Q: The target is exopolyphosphatase/guanosine-5'-triphosphate, 3'-diphosphate pyrophosphatase from Mycobacteriales.

Target sequence: MPVSDADLETMRSQLGRPPRGALEVSYRTPDGQPAVVKTAPTLPDGTPFPTLYYLTDQRLTAEASRLEVAGVMRTMQARLGEDAELAADYRAAHEHYLAERNAIDDLGTDFSGGGMPDRVKCLHVLIAYALAEGPDRVRLGTEAVALAVENNPGLSGTAIPADWPTSASLGTSVAAASSPRE

Starting minibinder: DEDEFDFDFLFELEDEDAEEIAQAFMQEYRRIQREKGPEARRKYFRRMMKMFDQTDNPGFYHHLNHRILLEP

Predicted complex (target, then binder):
Amino acid sequence: MPVSDADLETMRSQLGRPPRGALEVSYRTPDGQPAVVKTAPTLPDGTPFPTLYYLTDQRLTAEASRLEVAGVMRTMQARLGEDAELAADYRAAHEHYLAERNAIDDLGTDFSGGGMPDRVKCLHVLIAYALAEGPDRVRLGTEAVALAVENNPGLSGTAIPADWPTSASLGTSVAAASSPRE
Amino acid sequence: DEDEFDFDFLFELEDEDAEEIAQAFMQEYRRIQREKGPEARRKYFRRMMKMFDQTDNPGFYHHLNHRILLEP
């Protein structure tokens, strides 16, 4: 699944420049756009790049940023301390993320950029991870995608699969993220 | 050797300046490559990863990743 010339052209349009070290498109949107690229842990010039999955679709990047501004990461962080099953899911997701990255190149660090296993520090990382690997891989990423749809319903069936779990089906509180439409 | 890069003041900035902080790191990152070479630049980046764990500046990592991934 190497990155095709057509996908590079699209990502160039999405990002303004082609991404360095792109290995493959890990998620393509329902409307046909490449939206998550898997990136090399060591870029061509030797620079470490610990982010394994990078969002290229501007609609998704904008929603991730909006969720962060709305305080969603703080709410998710608190839940990790209160919910042992969520914490176990997040630690398992962290170990899997590192195993995938280390199979490509071992950076000698467990830093992921998203804050796994104990913190929630970047929703762009977690959303990319969930979209790349599916809704069962990283629960907090799956919840962030569901919140993005809640905040921007037009994303369903365009940037995000129409059958992605909803916040209601996940049983999640929307305390920090619910405001902008109200 | 590891102390030759003082980043502490950069992580004291408010998070509304995440873009400007990322720009400041990228400027220093390029300066280190130019003046001290690629080995020193990789060392700087590894130090920066450790320091990210010490800060709660939302948006900084996204903006930094974006610049690094797209650098010509």

A: All structures and binding outcomes here are computer predictions, not measurements.

Q: In the binder's third helix, Arg46 has no lasting contact with the target. What does R46F do?

A: The modelled interaction gets stronger, and this design becomes the reference. Phe46 lies against target Pro48, Leu107 and Thr109, while binder Arg42 gains a hydrogen bond to the target's Leu107 backbone. The ring probably covers a nonpolar patch that arginine leaves unused.

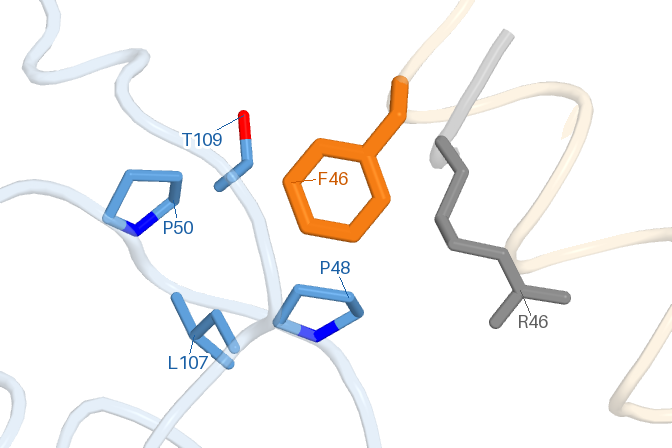
R46F beside target Pro48, Leu107 and Thr109, with the old side chain gray, the new one orange and target residues blue. Here and below, any dashes link polar atoms that lie close in one sampled model; some don't hold up in repeat predictions, and the text doesn't count them.

Q: Next is M49H/Y61K/L69N/L70I. Met49 touches target Phe111, and in helix four, Tyr61 hydrogen-bonds to target Thr51 and contacts Phe111, Gly113, Cys122 and Val125. Leu69 meets the target's Pro19, Phe49 and Tyr54, and Leu70 its Leu15, Arg17 and Pro19.

A: Predicted binding is greatly reduced, and the binder cannot be placed reliably. Putting polar groups on several nonpolar surfaces is a plausible cause, but no single mutation can be blamed.

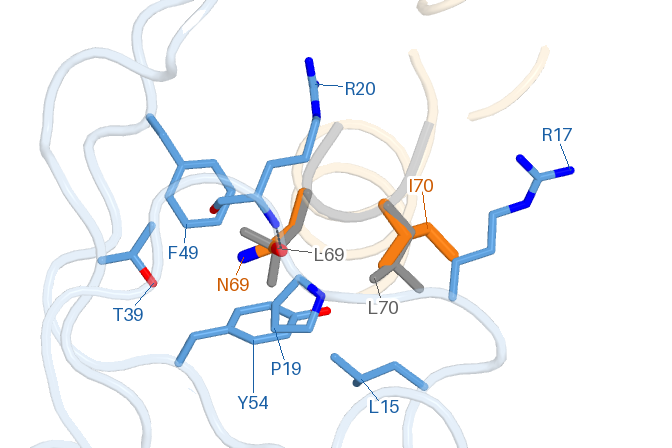
L69N and L70I near target Leu15, Arg17, Pro19, Phe49 and Tyr54.

Q: What about H62K, where the helix-four histidine rests against target Thr61 and His124?

A: Predicted binding is essentially unchanged, so the reference stays. Lys62 keeps only the His124 contact, while binder His66 picks up target Leu15. The histidine ring seems dispensable.

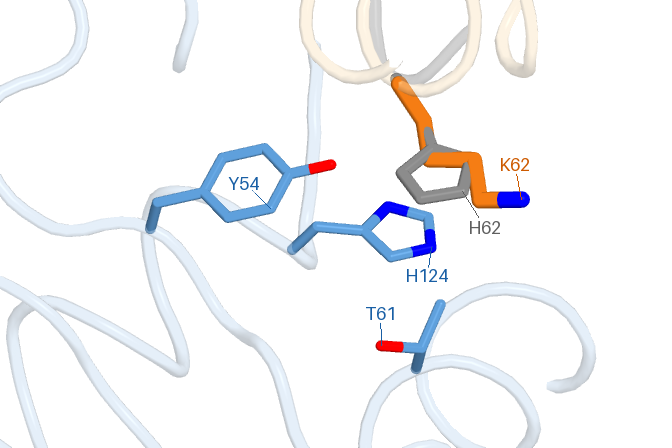
H62K with target Tyr54, Thr61 and His124.

Q: Further along that helix, Asn65 touches target Phe49 and Tyr54 and hydrogen-bonds to Thr51. How does N65K fare?

A: It scores below the reference. Lys65 reaches the same target residues but loses the hydrogen bond. A charge may be costly in this partly aromatic setting.

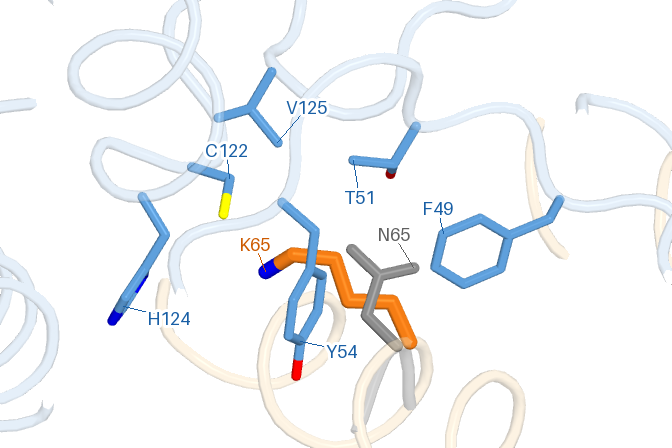
N65K among target Phe49, Thr51 and Tyr54.

Q: Y61N replaces the ring that spans target Phe111, Gly113, Cys122 and Val125 and bonds to Thr51. What follows?

A: This design is expected to be a weaker binder. Asn61 touches target Cys122 and hydrogen-bonds to the Lys121 backbone, but the other contacts go, and binder Phe52 no longer leans on Lys121. Asparagine is probably too small to fill the site.

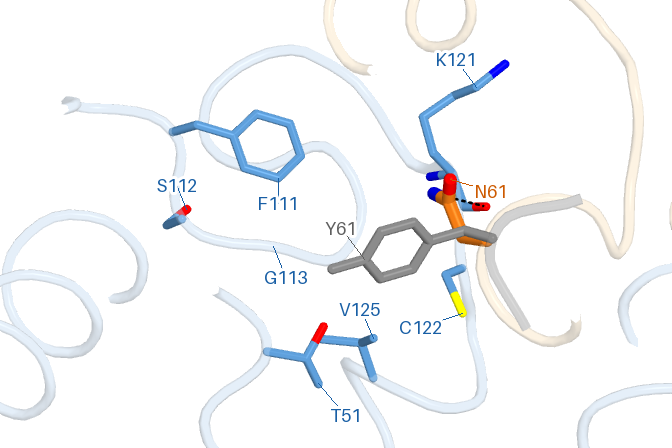
Y61N with target Thr51, Phe111, Lys121 and Cys122.

Q: Arg41, in helix three, only grazes target Asp45, Gly46 and Thr47. Does R41L matter?

A: The modelled interaction stays about level, and Arg41 is kept. Leu41 finds no consistent partner, and there seems to be little to lose at this edge.

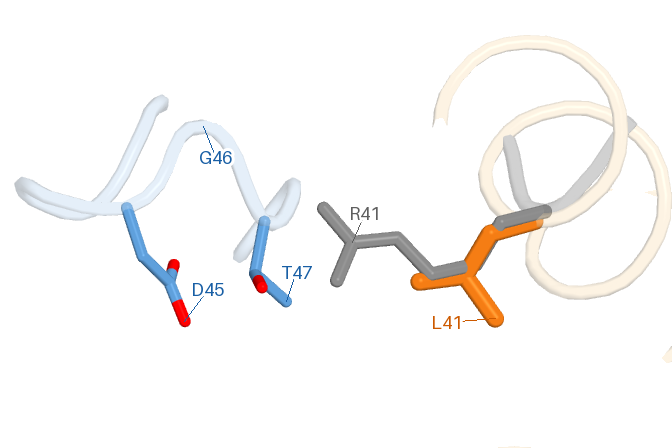
R41L near target Asp45, Gly46 and Thr47.

Q: N65G removes the side chain that meets target Phe49, Thr51 and Tyr54. What is the result?

A: The mutation is predicted to destabilize the complex. Gly65 just brushes target Phe49 and Tyr54, and new contacts from binder His66 to Leu15 and Tyr54 apparently do not compensate. Glycine likely leaves a gap and may loosen the helix.

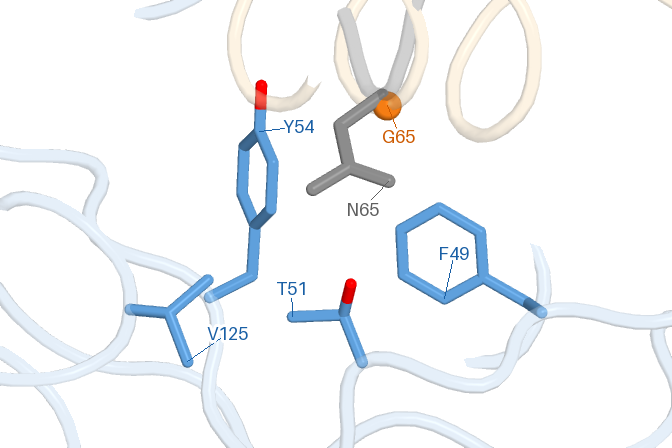
N65G beside target Phe49, Thr51 and Tyr54.

Q: In the binder's tail, Glu71 hydrogen-bonds through its backbone to target Arg20. What happens with E71Y?

A: It scores about level with the reference and is not adopted. Tyr71 keeps that bond, which needs no particular side chain, and lies against target Arg17, to which binder Leu70 also gains a backbone hydrogen bond. These additions bring no evident benefit.

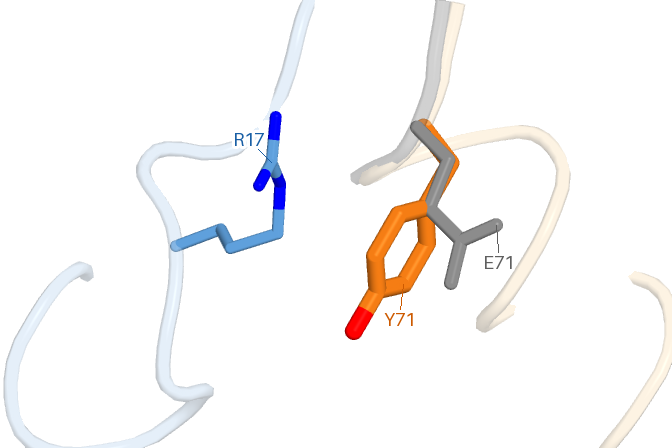
E71Y next to target Arg17.

Q: And P72A? The terminal proline has only glancing contact with target Arg17, Arg20 and Asp45.

A: Again, predicted binding is about the same, and proline stays. Ala72 skims target Arg17, and binder Asp56 loses a salt bridge to target Arg119. Neither that bridge nor the proline appears decisive.

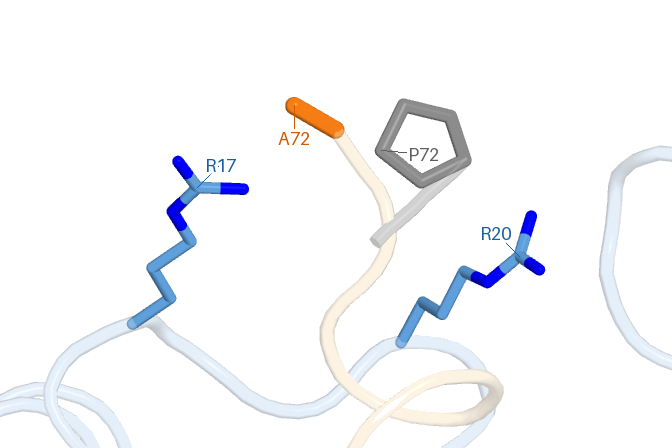
P72A with target Arg17 and Arg20.

Q: Now consider I32V/F46R/Y61F/P72Q. Ile32, in helix two, has no regular target contact, and Pro72 hardly any. Phe46 covers the target's Pro48 patch, and Tyr61 bonds to its Thr51.

A: The modelled interaction gets much weaker. Arg46 leaves the patch, and binder Arg42 loses its bond to target Leu107. Phe61 keeps the ring contacts but cannot hydrogen-bond to Thr51, while Val32 and Gln72 contribute little contact. Undoing R46F probably explains part of the drop, and the cost of the missing hydroxyl cannot be separated out.

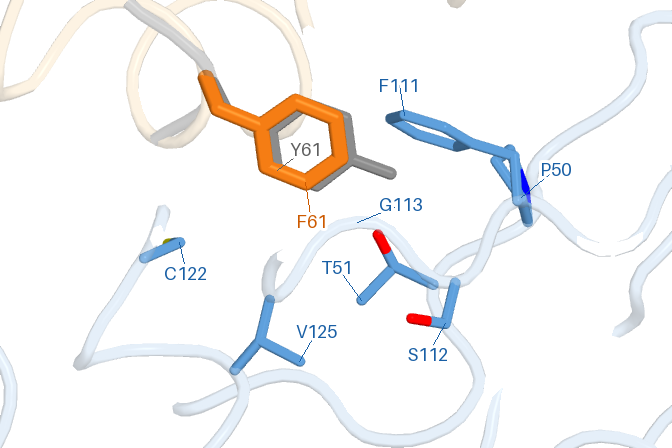
Y61F among target Thr51, Phe111, Gly113, Cys122 and Val125.

Q: Phe45, in helix three, sits against target Pro48 and Pro50. How does F45V compare?

A: Predicted binding is improved, making this the new reference. Val45 touches only Pro48, but binder Arg42 now reaches target Pro48, Met49 reaches Pro50, and Tyr29 hydrogen-bonds to Arg20, which loses its bond to binder Glu71. The smaller side chain may let its neighbours settle closer to the target loop.

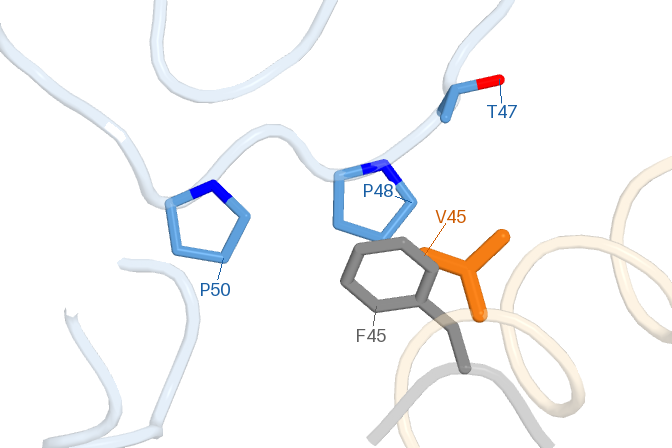
F45V beside target Thr47, Pro48 and Pro50.

Q: Then comes R41D/F46L/F52Y/N65Q. In the reference, Arg41 forms a salt bridge with target Asp45, and Phe46 covers the Pro48 patch. Phe52 contacts target Phe111 and Lys121, with a backbone bond to the latter, and Asn65 bonds to Thr51.

A: This design scores far below the reference. Leu46 still covers the patch and Gln65 preserves the asparagine's contacts, but Asp41 and Tyr52 both disengage. Repulsion from target Asp45 and a poorly accommodated hydroxyl at binder position 52 are possible causes, though neither is tested alone.

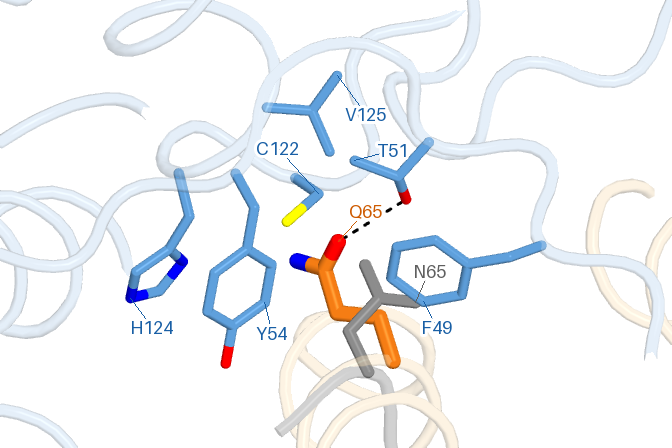
N65Q with target Phe49, Thr51 and Tyr54.

Q: What about D53E/P58A/N65M/L70T? Asp53 touches target Phe111 and bonds through its backbone to Arg119, while loop residue Pro58 grazes target Glu68 and Met73. Asn65 meets the target's Phe49, Thr51 and Tyr54, and Leu70 its Leu15, Arg17 and Pro19.

A: The combination is predicted to stabilize the complex and becomes the reference. Glu53 keeps the aspartate's contacts, Ala58 remains peripheral, Met65 touches only target Phe49, and Thr70 retains Leu15 and Arg17. Binder Phe52 gains target Gly113, and His66 trades its side-chain bond with target Tyr54 for backbone-mediated bonds with Leu15 and Tyr54.

The contacts do not clearly explain the gain, and no one mutation can take credit. Still, position 65 can evidently do without its Thr51 bond here, so charge and lost bulk may better explain the lysine and glycine results.

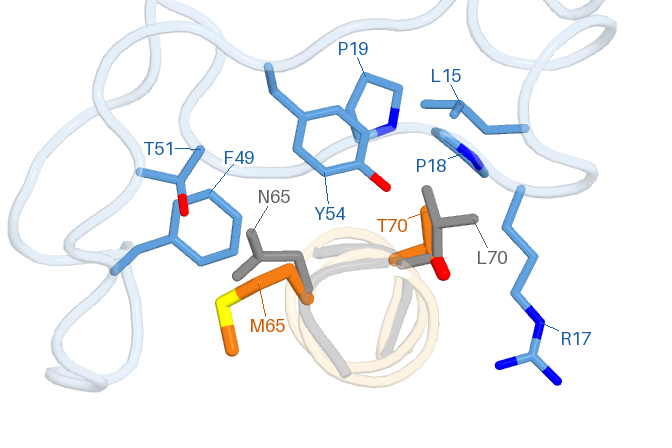
L70T and N65M near target Leu15, Arg17, Pro19 and Phe49.

Q: Tyr61 now bonds to target Thr51 and contacts Phe111, Gly113 and Cys122. What does Y61H do?

A: Predicted binding is reduced. His61 keeps Gly113 and Cys122 but loses Thr51 and Phe111, and binder Phe52 slips off Gly113. As with asparagine, a shorter side chain seems unable to span the site.

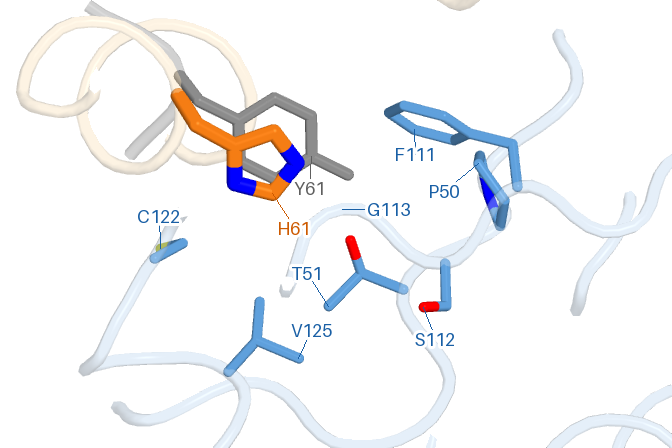
Y61H with target Thr51, Phe111, Gly113 and Cys122.

Q: Pro38, in helix three, makes no sustained contact with the target. What of P38V?

A: The modelled interaction is much the same, so the reference stands. Val38 brushes target Asp45 and Gly46, probably too lightly to matter.

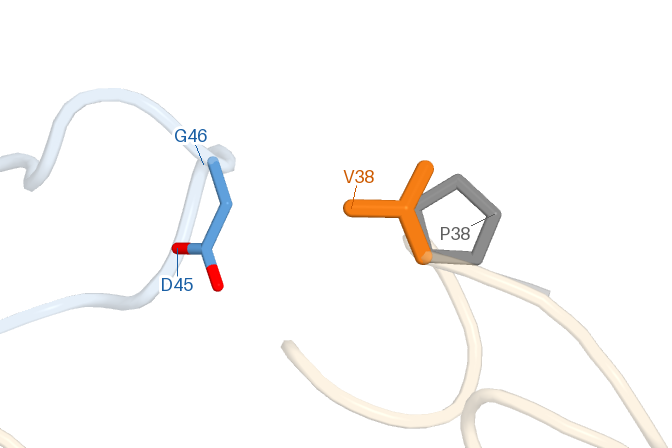
P38V near target Asp45 and Gly46.

Q: Which design is best overall?

A: The one carrying F45V/R46F/D53E/P58A/N65M/L70T. It is expected to be a much stronger binder than the starting design, and its interface is predicted with confidence.

Final sequence: DEDEFDFDFLFELEDEDAEEIAQAFMQEYRRIQREKGPEARRKYVFRMMKMFEQTDNAGFYHHLMHRILTEP

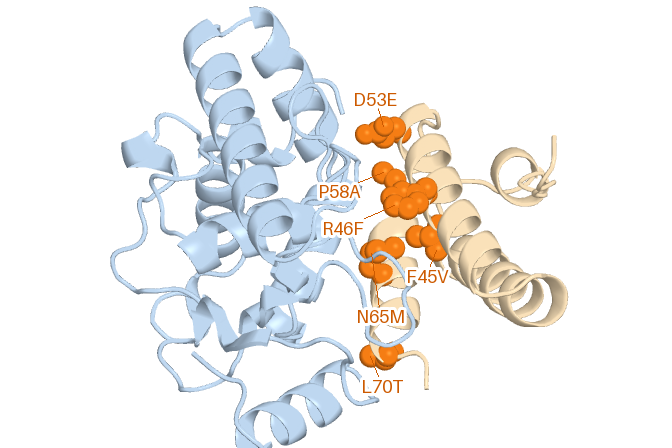
The final complex, with the target pale blue, the binder pale orange and side chains that differ from the start as orange spheres.

Q: What does this target want from a binder?

A: The predictions favor nonpolar cover for the target's loops from helices three and four. The clearest preferences are phenylalanine at binder position 46, over target Pro48 and Thr109, a compact valine at 45, and tyrosine at 61, reaching from target Phe111 and Cys122 to Thr51. Position 65 suits an uncharged side chain, such as asparagine or methionine, against target Phe49.

Binder Met49 and Phe52 cover target Phe111, and Leu69 rests among target Pro19, Phe49 and Tyr54. They look worth keeping, although they change only in combinations. Backbone hydrogen bonds also tie binder residues 52 and 55 to target Lys121, and 68 and 69 to Arg20.

Binder positions 38, 41, 62, 71 and 72 tolerate the single mutations tried. The predictions argue against arginine at 46, shorter polar side chains at 61, lysine or glycine at 65, and making several nonpolar contacts polar at once.